The target is a Zn-ribbon motif protein.

Target sequence: MAKPRKKLPSRTVDVNCAACRTALYKYKKGGKGSLVKCFVERISQDYTHTPCTCPGCGQVFARETMIRGTPAYKIIGGKVQVK

Starting antibody Fv, numbered sequentially along each chain: VH: QVQLVQSGAEVKKPGASVKVSCKAFGYTFTNYSIHWVRQAPGQGLEWVGWIDPGNGVTNYAQKFQGRVTMTRDTSISTAYMELSRLRSDDTAVYYCARSLSSIRGMDIWGQGTMVTVSS VL: DIQMTQSPSSVSASVGDRVTIACRASESVSFRLNWYQQRPGKAPQLLIYAMVLLQSGVPSRFSGSGSGTDFTLTINSLQPEDFATYYCQQTKTTPLTFGGGTKLEIK

Computed backbone of the complex, before any changes:
């Protein structure tokens, strides 16, 4: 049986804290719109220490959730910048 | 190619200290935390603590607080764990392991360092 | 500290069998649950992270499931190289505690 290839987005974006600009993630983003969620599997660099919490200023920027059975961080509106 | 190489086995008497090294190869040392995990003979895994090699911040399990010190030398990509006031129940294999973040788990482990504490 | 209880402590199974290993947390750990395999005389190896996500290079016969406090590792079509001890680990709160392990013996 052939193994299905996983199609991950090719574009990598920098996800930063909106308040203090500290780097949070490098993330493989699929769409052009606002970043509303980060799938755990698509995070290629993780600069956080406490989950969903900016290591620079302590701002909570996301909450843990499951989206279609897949672990994700749902972004709190206005708390991140994508570059 | 990515690997962690630990220092060799140690035999110590009760009351002594031991310092185990863990040298990283093939990746950017400061991008991953280093965890220390021990395993007494025939027993399960026990988490000792972690260090962030970028800034030196540590977190120790409470049972080791006051006896363990985790350090690193970024110029040689090496982490260290020192355990003091050794007693016979500290006899174990001590592993270092890297982790991108706690949720991603410990994806690369060192080979382990046997520390034997006996009179 | 969050206690992690694994069951069974050991299991015997034949090549080709489907095996399940359970892990229970003393409080909810969300999806912050990892699974490791330790072959005799070797360091542990990561199998599954974040409850359900398969680590790169791990065969697809391994899968994870669960909800908050109750977690399951499943091995479909057991292979001879799968005899090992399996550990769950919670990563919600330090200390990042492991389960007591489940020894899988191939019969």
């Amino acid at each position: 049986m052939a193994k299905p290839r996983k199609k991950l987005p090719s574009r990598t974006v920098d996800v930063n804290c909106a308040a203090c600009r500290t780097a949070l993630y490098k993330y493989k983003k699929g769409g052009k719109g606002s970043l509303v969620k980060c799938f755990v599997e698509r995070i290629s660099q993780d600069y956080t220490h406490t989950p969903c919490t900016c290591p620079g200023c302590g701002q909570v920027f996301a909450r843990e959730t499951m989206i279609r059975g897949t672990p994700a961080y749902k972004i709190i509106g206005g708390k991140v910048q994508v570059k | 190619q990515v690997q962690l190489v630990q220092s060799g086995a140690e035999v110590k008497k009760p009351g002594a200290s031991v310092k185990v090294s863990c040298k990283a190869f093939g990746y950017t040392f400061t991008n991953y935390s280093i965890h220390w995990v021990r395993q007494a003979p025939g027993q399960g895994l026990e988490w000792v603590g972690w260090i962030d090699p970028g800034n030196g911040v540590t977190n120790y399990a409470q049972k080791f607080q006051g006896r363990v010190t985790m350090t690193r030398d970024t110029s040689i990509s090496t982490a260290y764990m020192e355990l003091s006031r050794l007693r016979s129940d500290d006899t174990a294999v001590y592993y270092c392991a890297r982790s991108l973040s706690s949720i991603r788990g410990m994806d690369i482990w060192g080979q382990g360092t046997m520390v034997t504490v006996s009179s | 500290d969050i206690q992690m209880t694994q069951s069974p402590s050991s299991v015997s199974a034949s090549v080709g069998d489907r095996v399940t290993i359970a892990c229970r947390a003393s409080e909810s750990v969300s999806f912050r649950l990892n699974w490791y395999q330790q072959r005799p005389g070797k360091a542990p190896q990561l199998l599954i992270y974040a409850m359900v996500l398969l680590q790169s290079g791990v065969p697809s016969r391994f899968s994870g499931s669960g909800s908050g406090t109750d977690f399951t590792l499943t091995i479909n079509s057991l292979q001879p190289e799968d005899f090992a001890t399996y550990y769950c680990q919670q990563t919600k709160t330090t200390p990042l505690t492991f389960g007591g392990g489940t020894k899988l013996e191939i019969k």

All structures and binding outcomes reported here come from computation, not measurement.

## Candidate 1

This candidate combines H:S101E, L:Y49G and L:V52I (H: and L: mark the heavy and light chains; unprefixed residues are the target's). H:S101 hydrogen-bonds to D46, framework residue L:Y49 grazes V40 and E41, and L:V52 rests on P71. Introduced together, the mutations are a predicted setback for binding.

The pose shifts. H:E101 loses the hydrogen bond, L:G49 makes no stable contact, and CDR-H3 gives up contacts with V40, I43 and Q45 as H:R104 moves to H49 and P51. Repulsion between H:E101 and D46 may contribute. The starting Fv remains the working design.

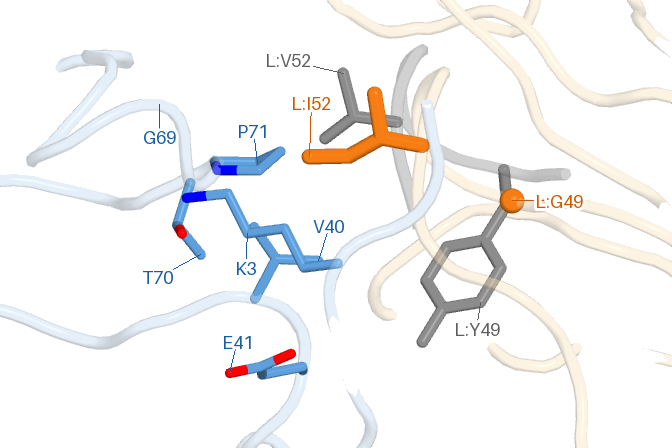
L:V52I and L:Y49G near V40, E41 and P71, with old side chains gray, new ones orange and target residues blue. The close-ups each come from a single predicted structure, whose polar contacts are dashed; the discussion ignores those that don't recur across predictions.

## Candidate 2

H:L100Q alters a CDR-H3 leucine lying against S44 and Q45, and L:F31Y a CDR-L1 ring touching V40, E64, M66 and P71. This form is predicted to grip the target about as tightly as the working design.

L:Y31 gains a hydrogen bond to the A72 backbone, and H:R104 bonds to the V40 and E41 backbones. Lost packing on V40 and S44 may offset these gains. Neither mutation is kept.

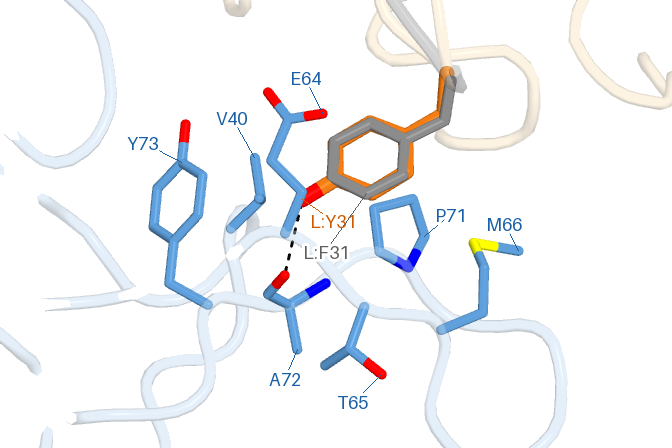
L:F31Y among V40, E64, M66, P71 and A72.

## Candidate 3

L:R32N replaces an arginine that touches P51 and forms a salt bridge with E64. In CDR-L2, L:A50Y and L:L53H replace residues resting on P71, the leucine also reaching V40 and E41. With all three present, the binder's hold is expected to loosen greatly.

No reliable pose emerges, so the new contacts are unknown. Loss of the salt bridge and crowding at P71 are plausible causes. The set is discarded.

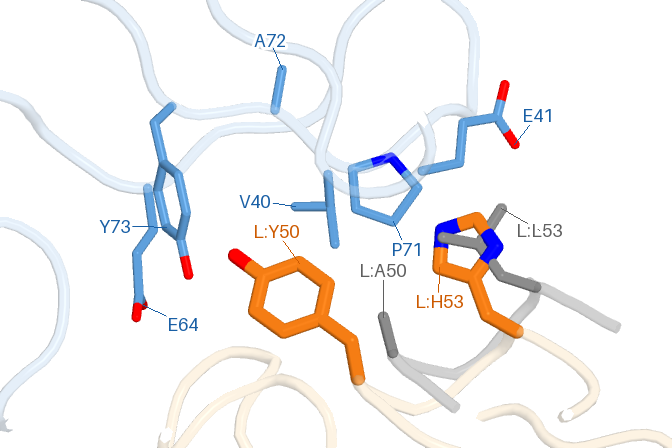
L:L53H and L:A50Y near V40, E41 and P71.

## Candidate 4

H:S102R changes a CDR-H3 serine with no stable target contact. By the model's reckoning, the variant binds about as well as the working design.

The arginine finds no partner either, which probably explains why its size and charge matter little. The serine stays.

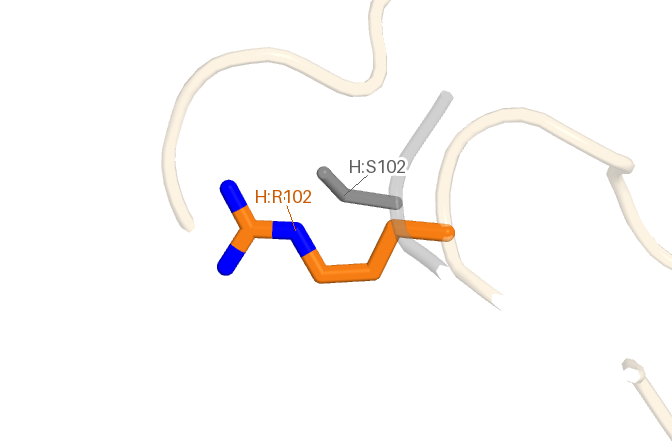
H:S102R, with no target residue close enough to draw.

## Candidate 5

H:N31T in CDR-H1 and H:N55R in CDR-H2 replace asparagines that brush Q45 and H49, respectively. Predicted affinity is essentially maintained.

H:T31 has no lasting contact, while H:R55 hydrogen-bonds to H49. A peripheral bond may gain little over bonding to water. Neither mutation is adopted.

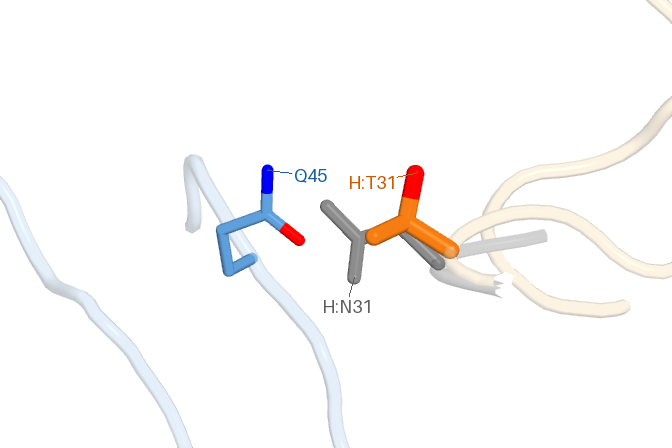
H:N31T near Q45.

## Candidate 6

H:L100I moves the branch point of the side chain lying against S44 and Q45. The computed result is a neutral change.

The isoleucine keeps the packing on Q45 but not S44, and H:R104 adds a hydrogen bond to the E41 backbone, apparently an even trade. The leucine is retained.

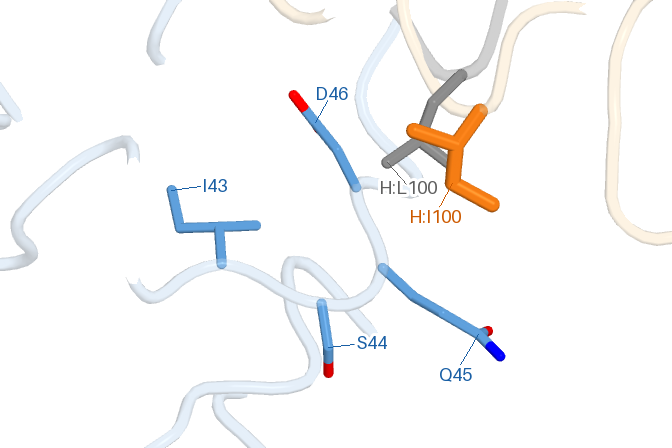
H:L100I beside I43, S44, Q45 and D46.

## Candidate 7

H:N31S shortens the asparagine that skims Q45. Introduced into this binder, it is predicted to be neutral for binding.

The serine touches Q45 just as lightly, suggesting that this side chain contributes little. The working design is unchanged.

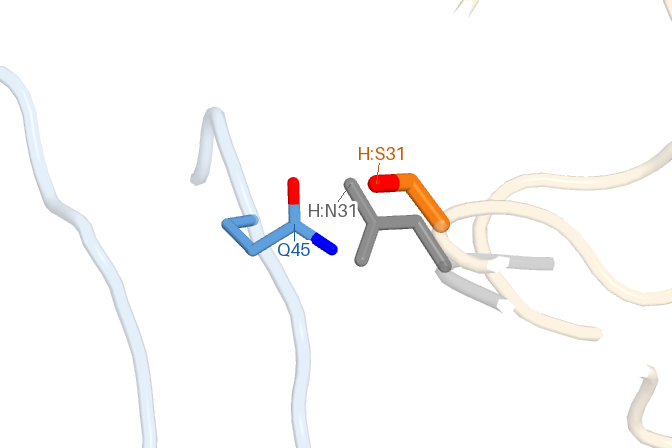
H:N31S near Q45.

## Candidate 8

H:N55D puts an acid where asparagine brushes H49, and L:L53F enlarges the leucine contacting V40, E41 and P71. This form is modelled to grip the target far less tightly.

H:D55 still only grazes H49. L:F53 keeps E41 and P71 but exchanges V40 for T70. The rigid ring may fit poorly, or the added charge may be unfavorable; the two effects cannot be separated. Both mutations are dropped.

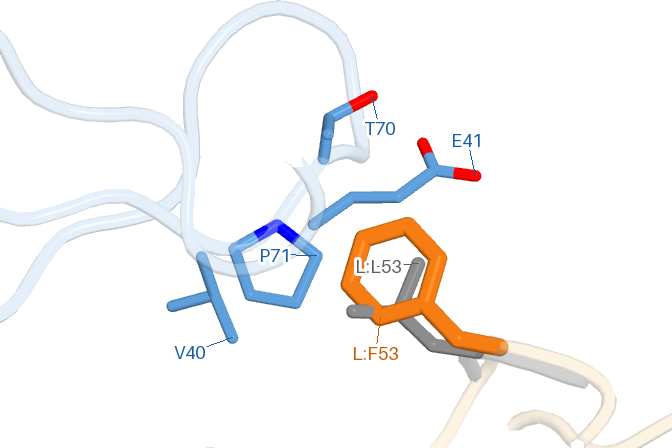
L:L53F among V40, E41, T70 and P71.

## Candidate 9

H:L100I, beside S44 and Q45, is combined with L:S30R and L:F31P. L:S30 hydrogen-bonds to E64, and L:F31 covers V40, E64, M66 and P71. With these mutations, the binder's hold is expected to loosen.

H:I100 lies against Q45, H:I103 reaches Y73, and L:R30 meets M66 instead of bonding to E64. L:P31 retains only E64. Since H:L100I alone is neutral, the CDR-L1 pair is the likelier cause, perhaps through lost aromatic packing. None is kept.

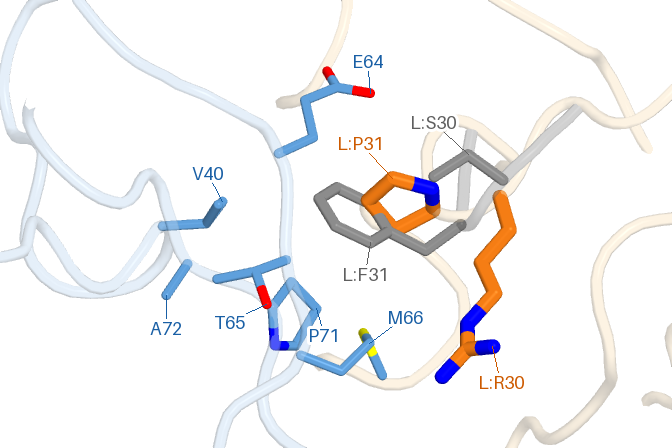
L:F31P and L:S30R near V40, E64, M66 and P71.

## Candidate 10

H:S101A removes the hydroxyl from the serine bonded to D46, and L:R32Y replaces the arginine that touches P51 and pairs with E64. By the model's reckoning, this variant is a stronger binder than the working design.

H:A101 still rests on D46, without the hydrogen bond. L:Y32 packs against P51, E64 and Y73 and hydrogen-bonds to E64 and Y73. A ring with a polar tip plausibly suits this mixed surface better than a flexible cation, although neither mutation is tested alone. Both enter the working design.

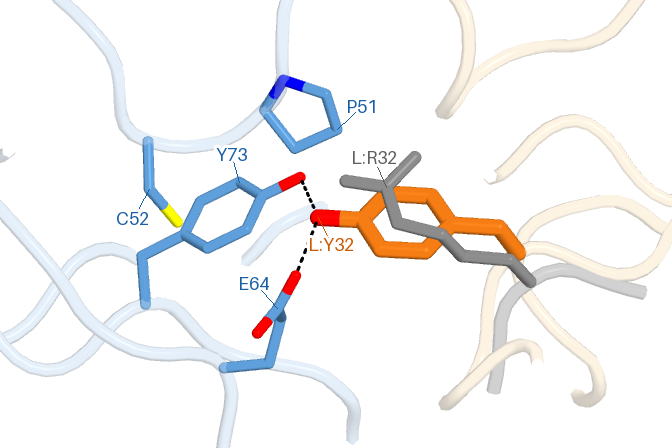
L:R32Y among P51, C52, E64 and Y73.

## Candidate 11

The mutations are H:R104K, L:F31Y and L:Y49P. H:R104 bonds to the I43 backbone, L:F31 now includes Y73 in its patch, and L:Y49 skims V40 and E41. Predicted affinity worsens sharply.

The complex cannot be placed with confidence. L:F31Y is tolerated in candidate 2, so suspicion falls on the others: lysine lacks arginine's spread of hydrogen-bond donors, and proline may distort the framework before CDR-L2. All are rejected.

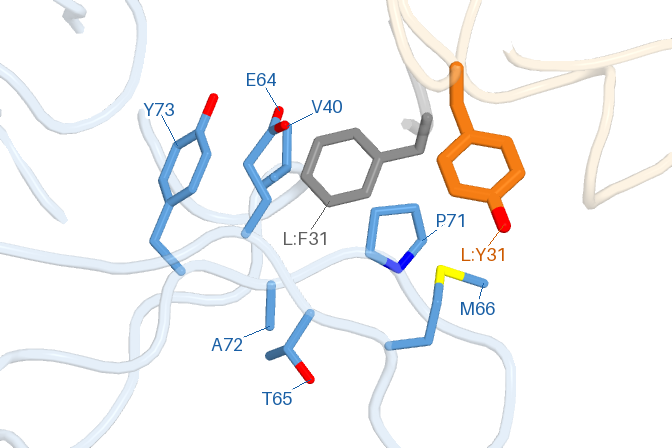
L:F31Y near V40, E64, M66, P71 and Y73.

## Candidate 12

H:I103A trims a CDR-H3 isoleucine that sits against V40. The computed result is a better binder.

Alanine still reaches V40, and H:R104 gains a hydrogen bond to that residue's backbone, although L:L53 loses its V40 contact. The smaller side chain may let the loop settle more comfortably against the target helix. H:I103A is carried forward.

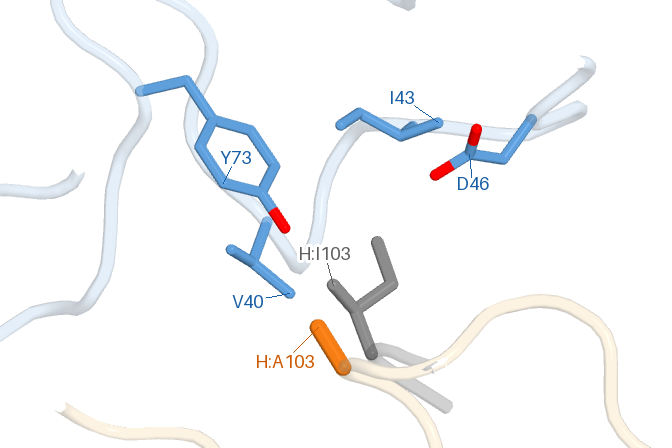
H:I103A near V40, I43, D46 and Y73.

## Candidate 13

L:V52H replaces the CDR-L2 valine resting on P71. Introduced into this binder, it is a large predicted setback.

The histidine keeps P71 and bonds to the G69 backbone, while H:L100 gains packing on S44 and L:Y32 on Y73. These contacts do not explain the loss; burying a larger, polar ring may carry a cost. The valine stays.

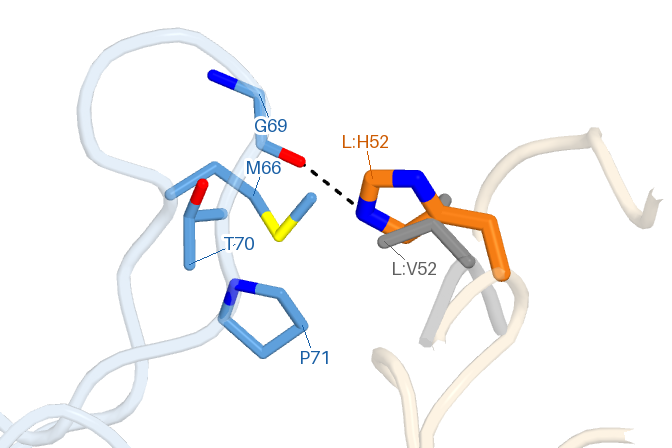
L:V52H beside M66, G69, T70 and P71.

## Candidate 14

H:N55D, at the light contact with H49, accompanies L:F31L and L:Y32H. L:F31 spans V40, E64, M66 and P71 through Y73, while L:Y32 touches P51 and bonds to E64 and Y73. This form is predicted to grip the target much less tightly.

L:L31 reaches only E64 and P71, L:H32 touches Y73 without bonding to it, and H:A103 leaves V40. Thinner aromatic coverage probably outweighs new packing by L:S30 and L:V52. However, H:N55D also appears in candidate 8 and may share responsibility. None is retained.

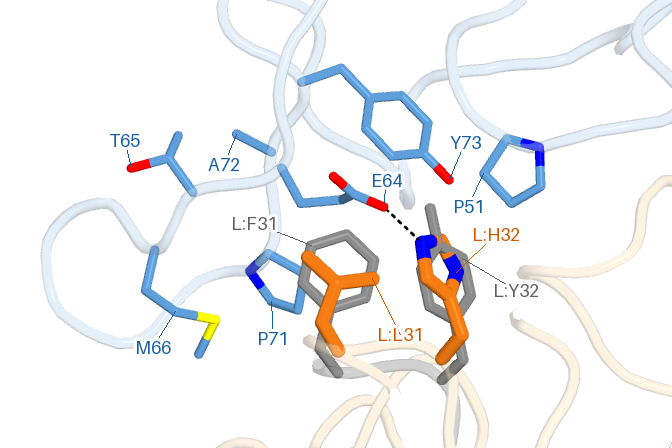
L:F31L and L:Y32H near P51, E64, P71 and Y73.

## Candidate 15

H:Y32H and H:S33K change CDR-H1 residues without stable target contacts, and H:L100I changes a leucine that now only skims I43 through D46. With all three present, the binder's hold is expected to tighten.

H:K33 hydrogen-bonds to the T48 backbone, H:H32 brushes S44 and Q45, and H:I100 settles on S44. Elsewhere, H:V57 meets H49, the H:S102 backbone bonds to D46 and L:Y32 packs against Y73, while H:R104 loses its bond to V40. Lysine's reach may extend the interface, but its effect is not isolated. All three join the working design.

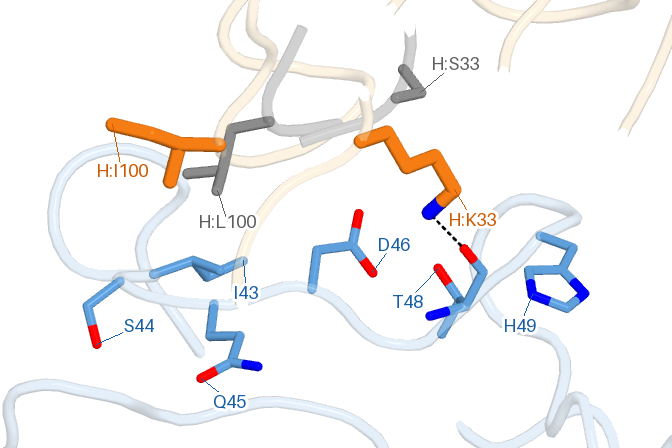
H:L100I and H:S33K near S44, Q45, T48 and H49.

## Candidate 16

L:F31L, L:V52Y and L:K92Q replace, respectively, the ring spanning the patch around M66 and P71, the valine on P71, and a CDR-L3 lysine grazing P51. By the model's reckoning, the variant is a weaker binder than the working design.

L:L31 keeps only V40 and E64, L:Y52 covers M66 and P71, and L:Q92 remains marginal. H:R104 and L:Y49 gain packing on the helix. Losing the phenylalanine, enlarging L:V52, or both could account for the decline. The set is dropped.

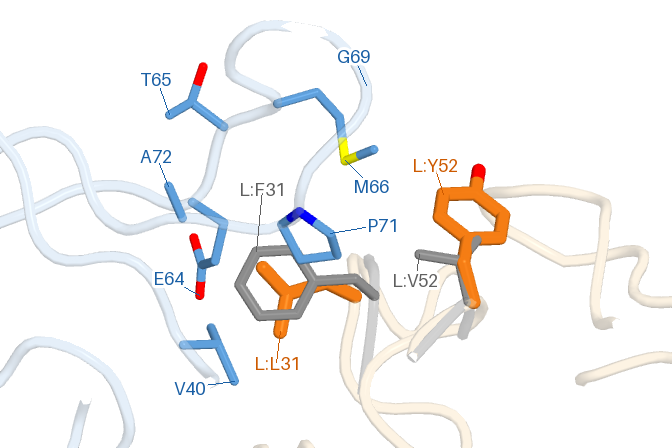
L:F31L and L:V52Y near V40, E64, M66 and P71.

## Candidate 17

L:S56W places a large ring where a CDR-L2 serine just reaches R5. Computed affinity is roughly maintained.

The tryptophan lies against R5, while L:Y49 gains E41 and L:L53 regains V40. The extra contacts bring no clear benefit, possibly because R5 lies in a loop at the interface edge. The mutation is not kept.

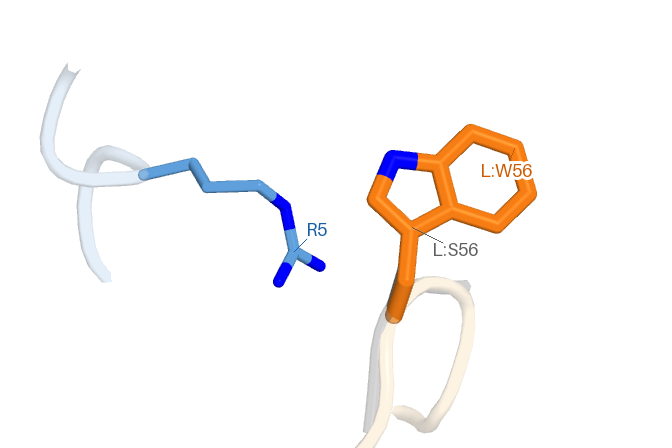
L:S56W beside R5.

## The resulting design

The best design is candidate 15, which carries H:Y32H, H:S33K, H:L100I, H:S101A, H:I103A and L:R32Y. It is predicted to bind far better than the starting Fv, with a confidently modelled interface.

Final sequence: VH: QVQLVQSGAEVKKPGASVKVSCKAFGYTFTNHKIHWVRQAPGQGLEWVGWIDPGNGVTNYAQKFQGRVTMTRDTSISTAYMELSRLRSDDTAVYYCARSIASARGMDIWGQGTMVTVSS VL: DIQMTQSPSSVSASVGDRVTIACRASESVSFYLNWYQQRPGKAPQLLIYAMVLLQSGVPSRFSGSGSGTDFTLTINSLQPEDFATYYCQQTKTTPLTFGGGTKLEIK

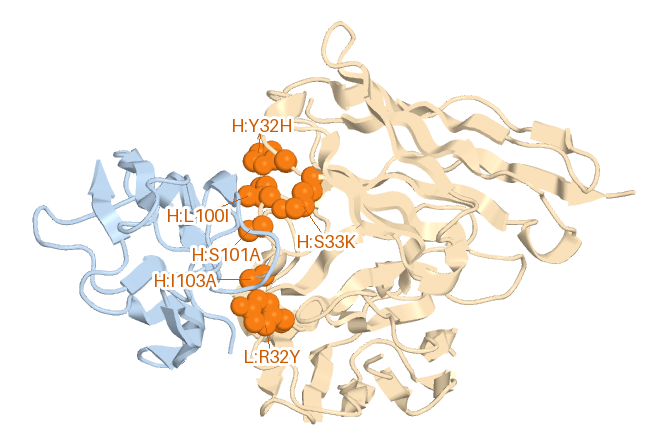
The final complex, with the target pale blue, the binder pale orange and side chains that differ from the start as orange spheres.

## What the predictions favor

On the light chain, the predictions favor neighboring aromatics: L:F31 across V40, E64, M66 and P71 through Y73, and L:Y32 against P51, with hydrogen bonds to E64 and Y73. A salt bridge to E64 appears dispensable. Around P71 they favor the compact aliphatic residues L:A50, L:V52 and L:L53, with L:M51 on M66 and L:Y49 on V40.

On the heavy chain, they favor small side chains at H:A103 against V40 and, less certainly, H:A101 against D46. Long donors reach the target backbone, H:R104 at E41 and I43 and H:K33 at T48. Nonpolar packing comes from H:I100 on S44 and from H:W50 and H:V57 on H49. The substitutions tried at H:N31, H:S102 and L:S56 make little difference.

The predictions most directly disfavor histidine at L:V52. On the weaker evidence of combined mutations, they also argue against rings elsewhere around P71 in CDR-L2, nonaromatic replacements for L:F31, acids at H:A101 or H:N55, lysine at H:R104, and glycine or proline at L:Y49.